# A nanobody at the helix end of a winged helix domain

An alanine at the end of a helix offers a binder little more than a methyl group and a piece of exposed backbone. One such alanine lies in the site explored here, on a winged helix DNA-binding domain-containing protein from the Terrabacteria group. Every structure below is a model, and every statement about binding comes from a computed assessment of the interface, not from an experiment.

Target sequence: MNARDLTDVDRTIHAPARLMIMTILKGADVDFVYLLRETGLSKGNLATHLAKLEASGYVGVHKEGRGTLSKTTYRMTGAGQAAFARYREQLQRIVDSTAPRGRLEPG

Starting nanobody: QVQLVESGGGLVQAGGSLRLSCAASGISVSDYIMAWYRQDPGKQRALVARIFAAGPTEYDDSVKGRFTISRDNAKNTVHLQMNSLKPEDTAVYYCNAKLGFLSPDYWGQGTQVTVSS

Residues are numbered sequentially along each chain, without an antibody numbering scheme. The alanine is target A55. It shares a helix with A51, E54 and S56, followed by a loop containing G57 and Y58, while V61, T72 and Y74 lie on strands. The nanobody approaches with its three binding loops, CDR1, CDR2 and CDR3. Each variant is compared with the working design, the best one so far.

## CDR1 and CDR2 at the helix end

What does F52->L do in the binder's CDR2?

Result: Predicted affinity decreases. The phenylalanine lies across target A55, S56 and G57, where the helix turns into a loop, and with leucine the complex cannot be modelled reliably. A flat ring probably covers this stretch better than a branched side chain.

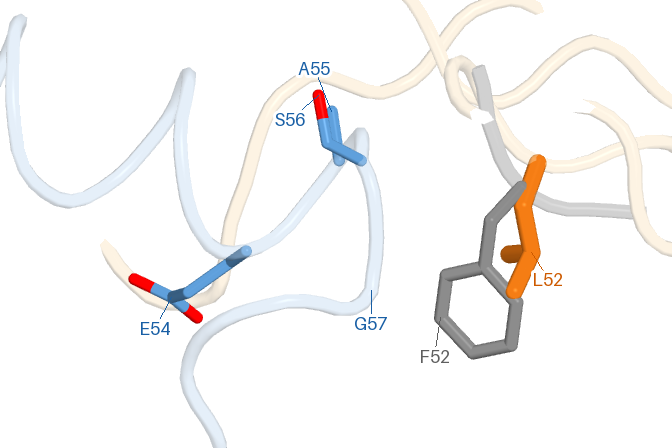
F52->L beside target E54, A55, S56 and G57, with the old side chain gray, the new one orange and target residues blue. In every panel, a dashed line is a polar contact in that particular model; a bond that most other predictions lack is treated as absent in the text.

How does D31->Y fare in CDR1?

Result: It is predicted to diminish binding sharply. The aspartate only grazes target A55, and the tyrosine variant has no dependable placement on the target. So faint a contact does not explain so large a loss.

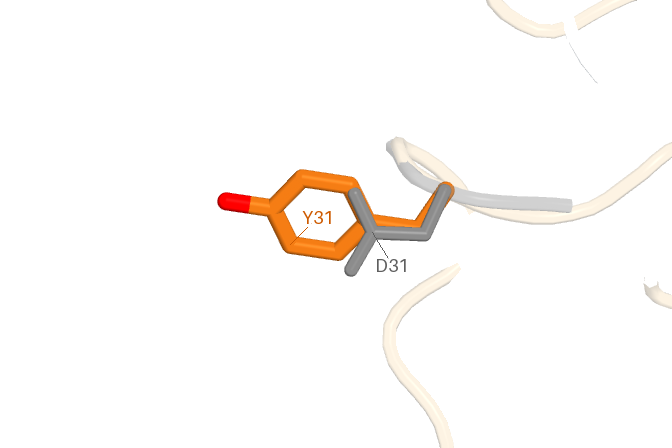
D31->Y, with no target residue near enough to be drawn.

What follows from A53->V in CDR2?

Result: Predicted affinity decreases steeply. Binder A53 forms a backbone-to-backbone hydrogen bond with target A55, and no trustworthy arrangement emerges with valine. Valine branches right next to its own backbone, so it may prevent the close approach this bond requires.

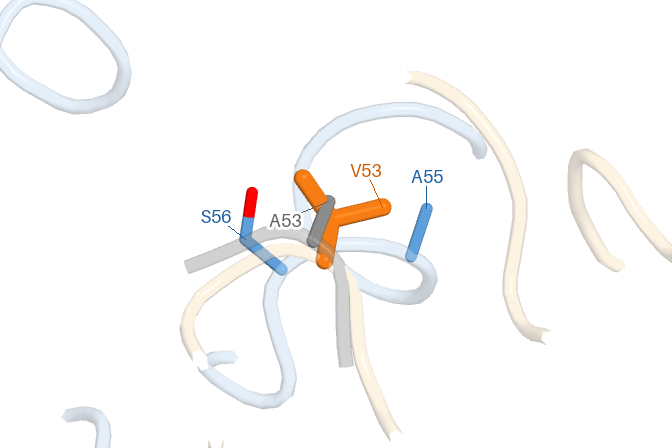
A53->V with target A55 and S56.

## Across the three binding loops

What happens with L102->M in CDR3?

Result: Predicted affinity is essentially unchanged, and leucine stays. It brushes target A47 and Y74, whereas methionine rests against target F32, and binder F101 gains a contact with target K63. Rearranging these contacts seems to bring no net benefit.

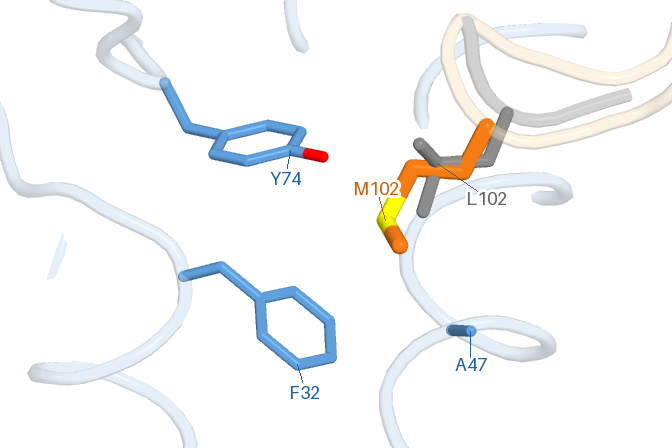
L102->M with target F32, A47 and Y74.

What is the effect of Y32->N in CDR1?

Result: A large decrease in affinity is predicted. The tyrosine makes only a glancing contact with target A55, yet the asparagine variant cannot be placed with confidence. The ring might support the binder's own loops, but the interface contacts do not settle this.

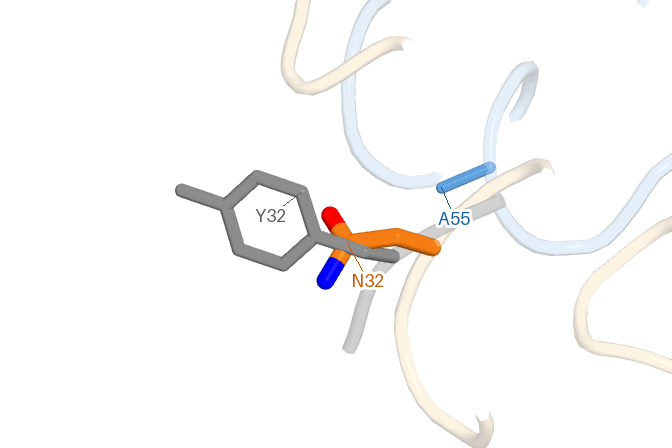
Y32->N with target A55.

What does A53->S change in CDR2?

Result: This mutation is predicted to boost binding, and it enters the working design. Serine keeps the backbone hydrogen bond with target A55 and adds hydrogen bonds from its side chain to the backbone of A55 and S56. Carbonyl groups at the end of a helix lack their usual helical partners, and a small hydroxyl can plausibly satisfy them where valine offers only bulk.

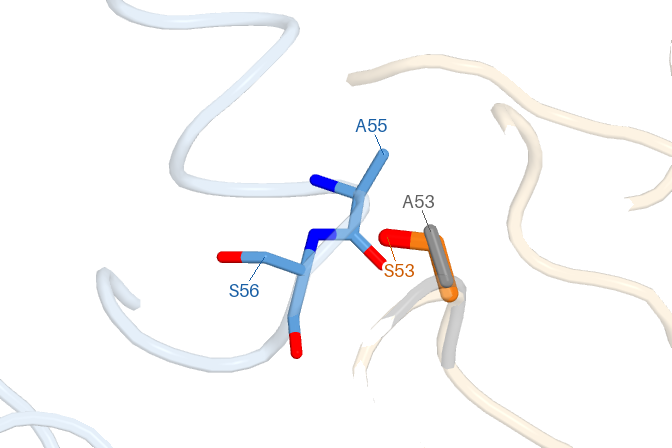
A53->S with target A55 and S56.

How does the design respond to G100->Y in CDR3?

Result: Predicted affinity falls a long way. The glycine sits lightly against target A51 and E54, and tyrosine leaves the binding geometry uncertain. There may be no room for a ring so near the helix, or the loop may need a backbone shape that favors glycine.

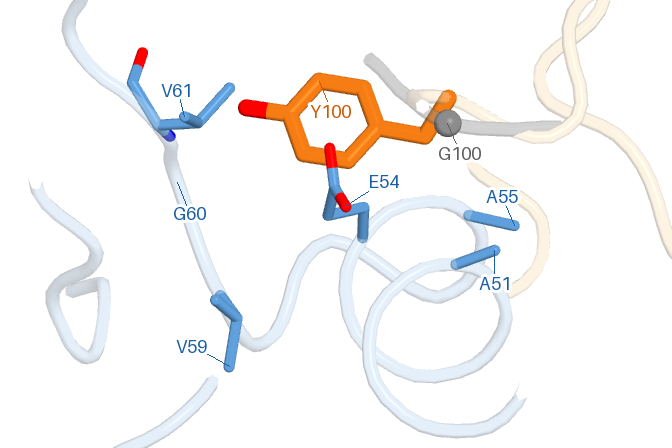
G100->Y laid onto the earlier design's pose, with target A51, E54, A55 and V59 to V61.

Where does A54->G in CDR2 lead?

Result: Binding is predicted to diminish greatly. The binder's alanine nestles against target S56 and Y58, and the glycine variant yields no reliable complex. Removing the methyl group takes away packing and makes the loop more flexible, and either could account for the loss.

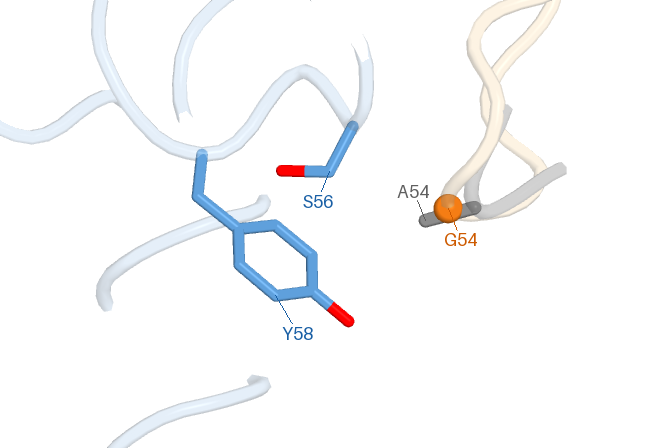
A54->G with target S56 and Y58.

## CDR3 along the helix and strands

What comes of L99->S in the binder?

Result: Predicted affinity holds about level, so the mutation is not kept. Leucine leans on target A51 and makes a backbone hydrogen bond with A55, while serine only skims both. Elsewhere, binder P56 gains packing with target A79, and binder F101 gains it with E54 but loses it with T72. These shifts may offset what serine gives up.

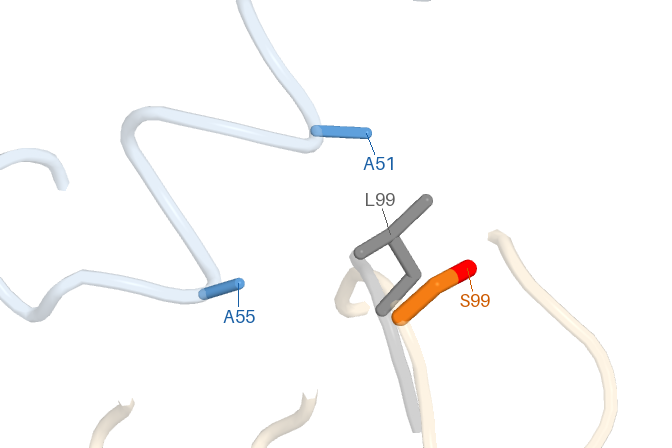
L99->S with target A51 and A55.

What about G100->W, one position along?

Result: The predicted decrease in affinity is large. Glycine's slight contact with target A51 and E54 gives way to a complex that cannot be confidently modelled. As with tyrosine, a bulky ring appears to suit this close-lying stretch of loop poorly.

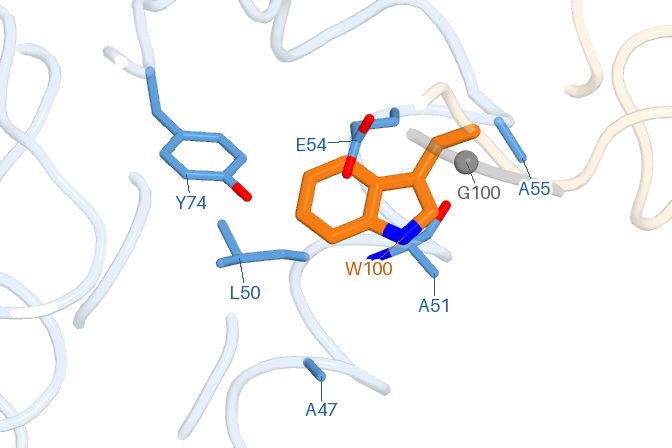
G100->W laid onto the earlier design's pose, with target A47, L50, A51, E54, A55 and Y74.

How does L99->W compare with the working design?

Result: It is predicted to diminish binding severely. Where leucine meets target A51 and bonds through its backbone to A55, tryptophan gives no credible arrangement. Since the smaller serine is tolerated, the likely difficulty is fitting a large, rigid ring against the helix.

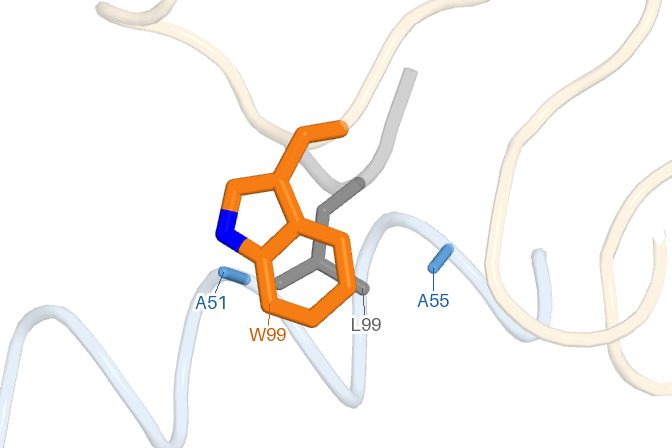
L99->W with target A51 and A55.

And what does L99->M do?

Result: Predicted affinity increases, and M99 joins S53 in the working design. Methionine keeps both the packing against target A51 and the backbone hydrogen bond with A55, so the contacts alone do not explain the gain. Its flexible, unbranched chain may follow the helix surface more closely than leucine, without the bulk of tryptophan.

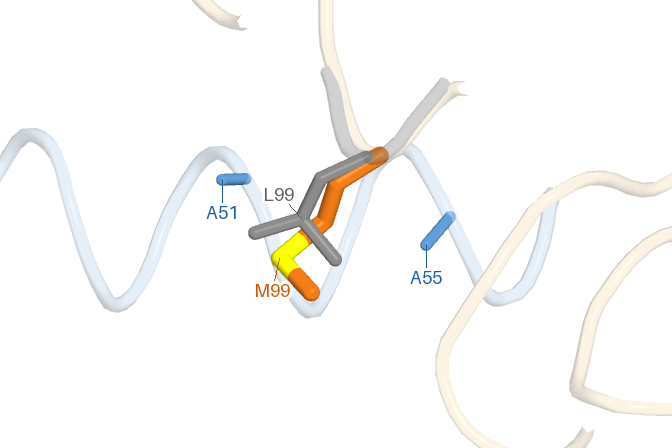
L99->M with target A51 and A55.

What happens when G100->H is made next to it?

Result: Predicted affinity decreases markedly. In the current design the glycine just reaches target E54, and with histidine the model finds no convincing fit. Histidine is smaller than tyrosine or tryptophan and could in principle pair with a glutamate, so the shared outcome suggests a limit on space or backbone shape.

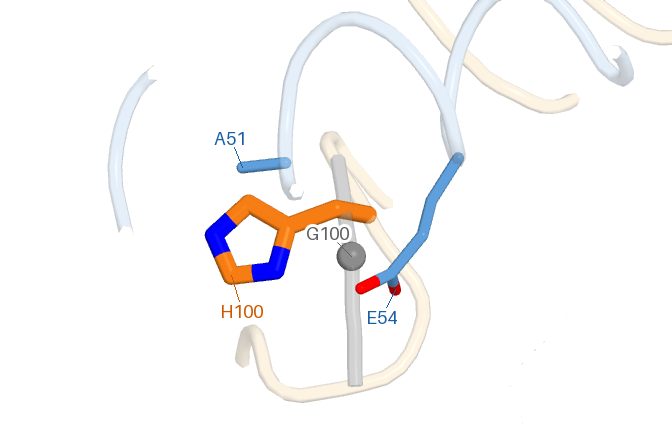
G100->H with target A51 and E54.

What is the effect of L102->Y, further along CDR3?

Result: A boost in binding is predicted, and Y102 is carried forward. Leucine has only a marginal contact with target Y74, whereas tyrosine hydrogen-bonds to target T72. Binder A54 also gains a backbone hydrogen bond with target S56, and binder F101 packs against target K63. The K63 contact also appears with methionine, which brings no gain, so the new polar contacts are the likelier cause.

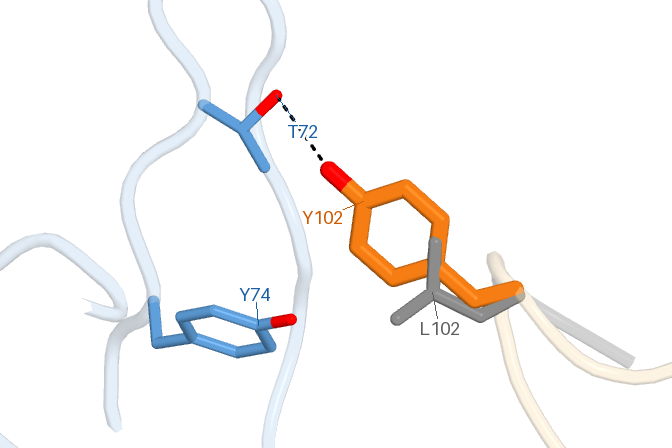
L102->Y with target T72 and Y74.

## CDR2 and CDR1 around target A55 to Y58

How does A54->F fare in the binder?

Result: Predicted affinity drops heavily. The alanine fits against target S56 and Y58 and now shares a backbone hydrogen bond with S56, but the phenylalanine variant has no reliable position. Together with the glycine result, this suggests a space that suits a methyl group and cannot take a ring.

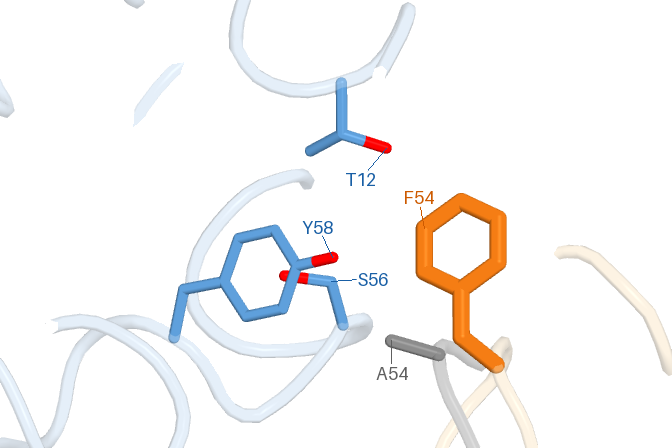
A54->F with target T12, S56 and Y58.

What does F52->M change?

Result: The mutation is predicted to diminish binding. Phenylalanine spans target A55, S56 and G57, while methionine holds on to G57 alone. Binder S53 gains packing with A55, but binder A54 loses its backbone hydrogen bond to S56. Like leucine, methionine is hydrophobic without being flat, which points to shape as the requirement here.

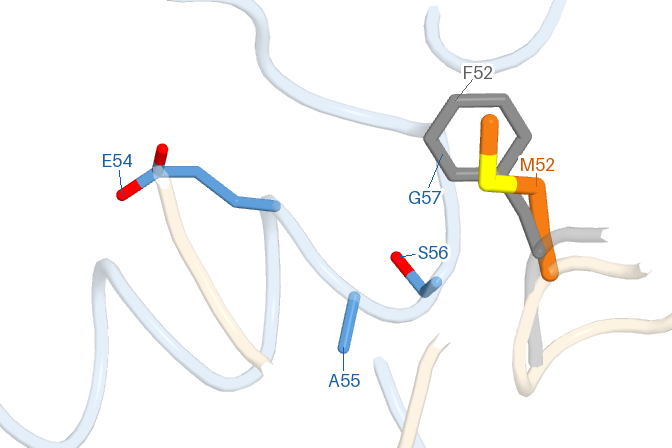
F52->M with target E54, A55, S56 and G57.

What follows from F52->Y at the same position?

Result: Predicted affinity stays much the same, and phenylalanine remains. Tyrosine covers target A55, S56 and G57 just as it does, although the backbone hydrogen bond between binder A54 and target S56 is lost. The aromatic ring seems to be what counts, with no evident benefit from the hydroxyl.

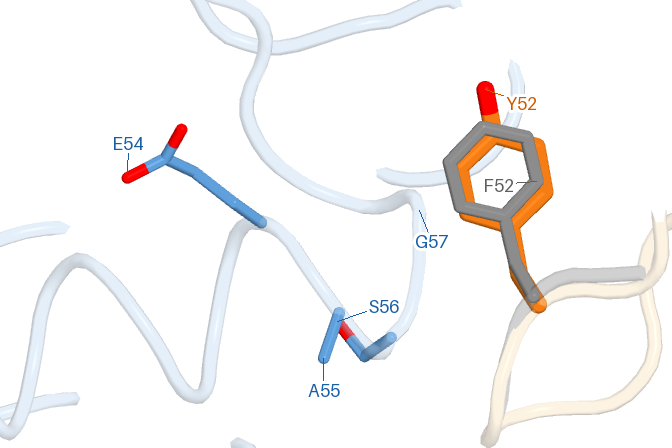
F52->Y with target E54, A55, S56 and G57.

What does I33->A do in CDR1?

Result: Predicted affinity increases, and A33 is adopted. Isoleucine presses against target A55, whereas alanine hardly reaches it, and the backbone hydrogen bond between binder A54 and target S56 disappears. These lost contacts do not explain an improvement. One possibility is that the smaller side chain relieves crowding around the helix end.

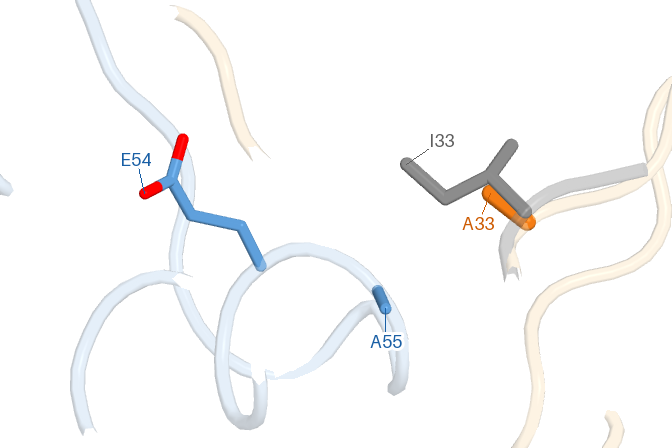
I33->A with target E54 and A55.

## The interface as a whole

The best design carries I33->A + A53->S + L99->M + L102->Y. Its predicted affinity is far higher than that of the starting nanobody, and its interface is modelled with confidence.

Final nanobody: QVQLVESGGGLVQAGGSLRLSCAASGISVSDYAMAWYRQDPGKQRALVARIFSAGPTEYDDSVKGRFTISRDNAKNTVHLQMNSLKPEDTAVYYCNAKMGFYSPDYWGQGTQVTVSS

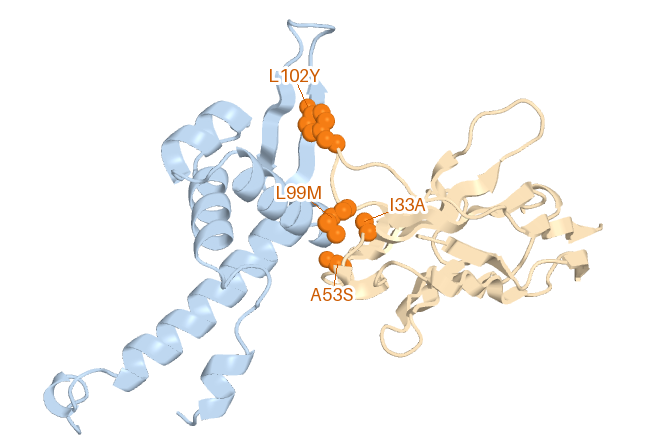
The final complex, with the target pale blue, the binder pale orange and the side chains that differ from the start as orange spheres.

The predictions favor a binder that grips the backbone at the helix end. Binder S53 and M99 both make backbone hydrogen bonds with target A55, and the serine hydroxyl adds bonds to the backbone of A55 and S56. Around them, the models prefer an aromatic ring at binder position 52 over target A55 to G57, alanine at 54 against target S56 and Y58, and flexible methionine at 99 against target A51. At 33, alanine is favored over isoleucine.

Toward the strands, tyrosine is the preferred residue at binder position 102, where it hydrogen-bonds to and packs against target T72. Binder F101 hydrogen-bonds through its backbone to target E54 and rests on V61, and binder P56 meets target A79, though neither binder position is varied here.

The predictions argue against leucine or methionine at binder position 52, valine at 53, glycine or phenylalanine at 54, tryptophan at 99, and any ring in place of G100. They also favor leaving binder D31 and Y32 as they are, despite their faint contacts. Close to this helix, compact or flexible side chains generally do better in the models than added bulk.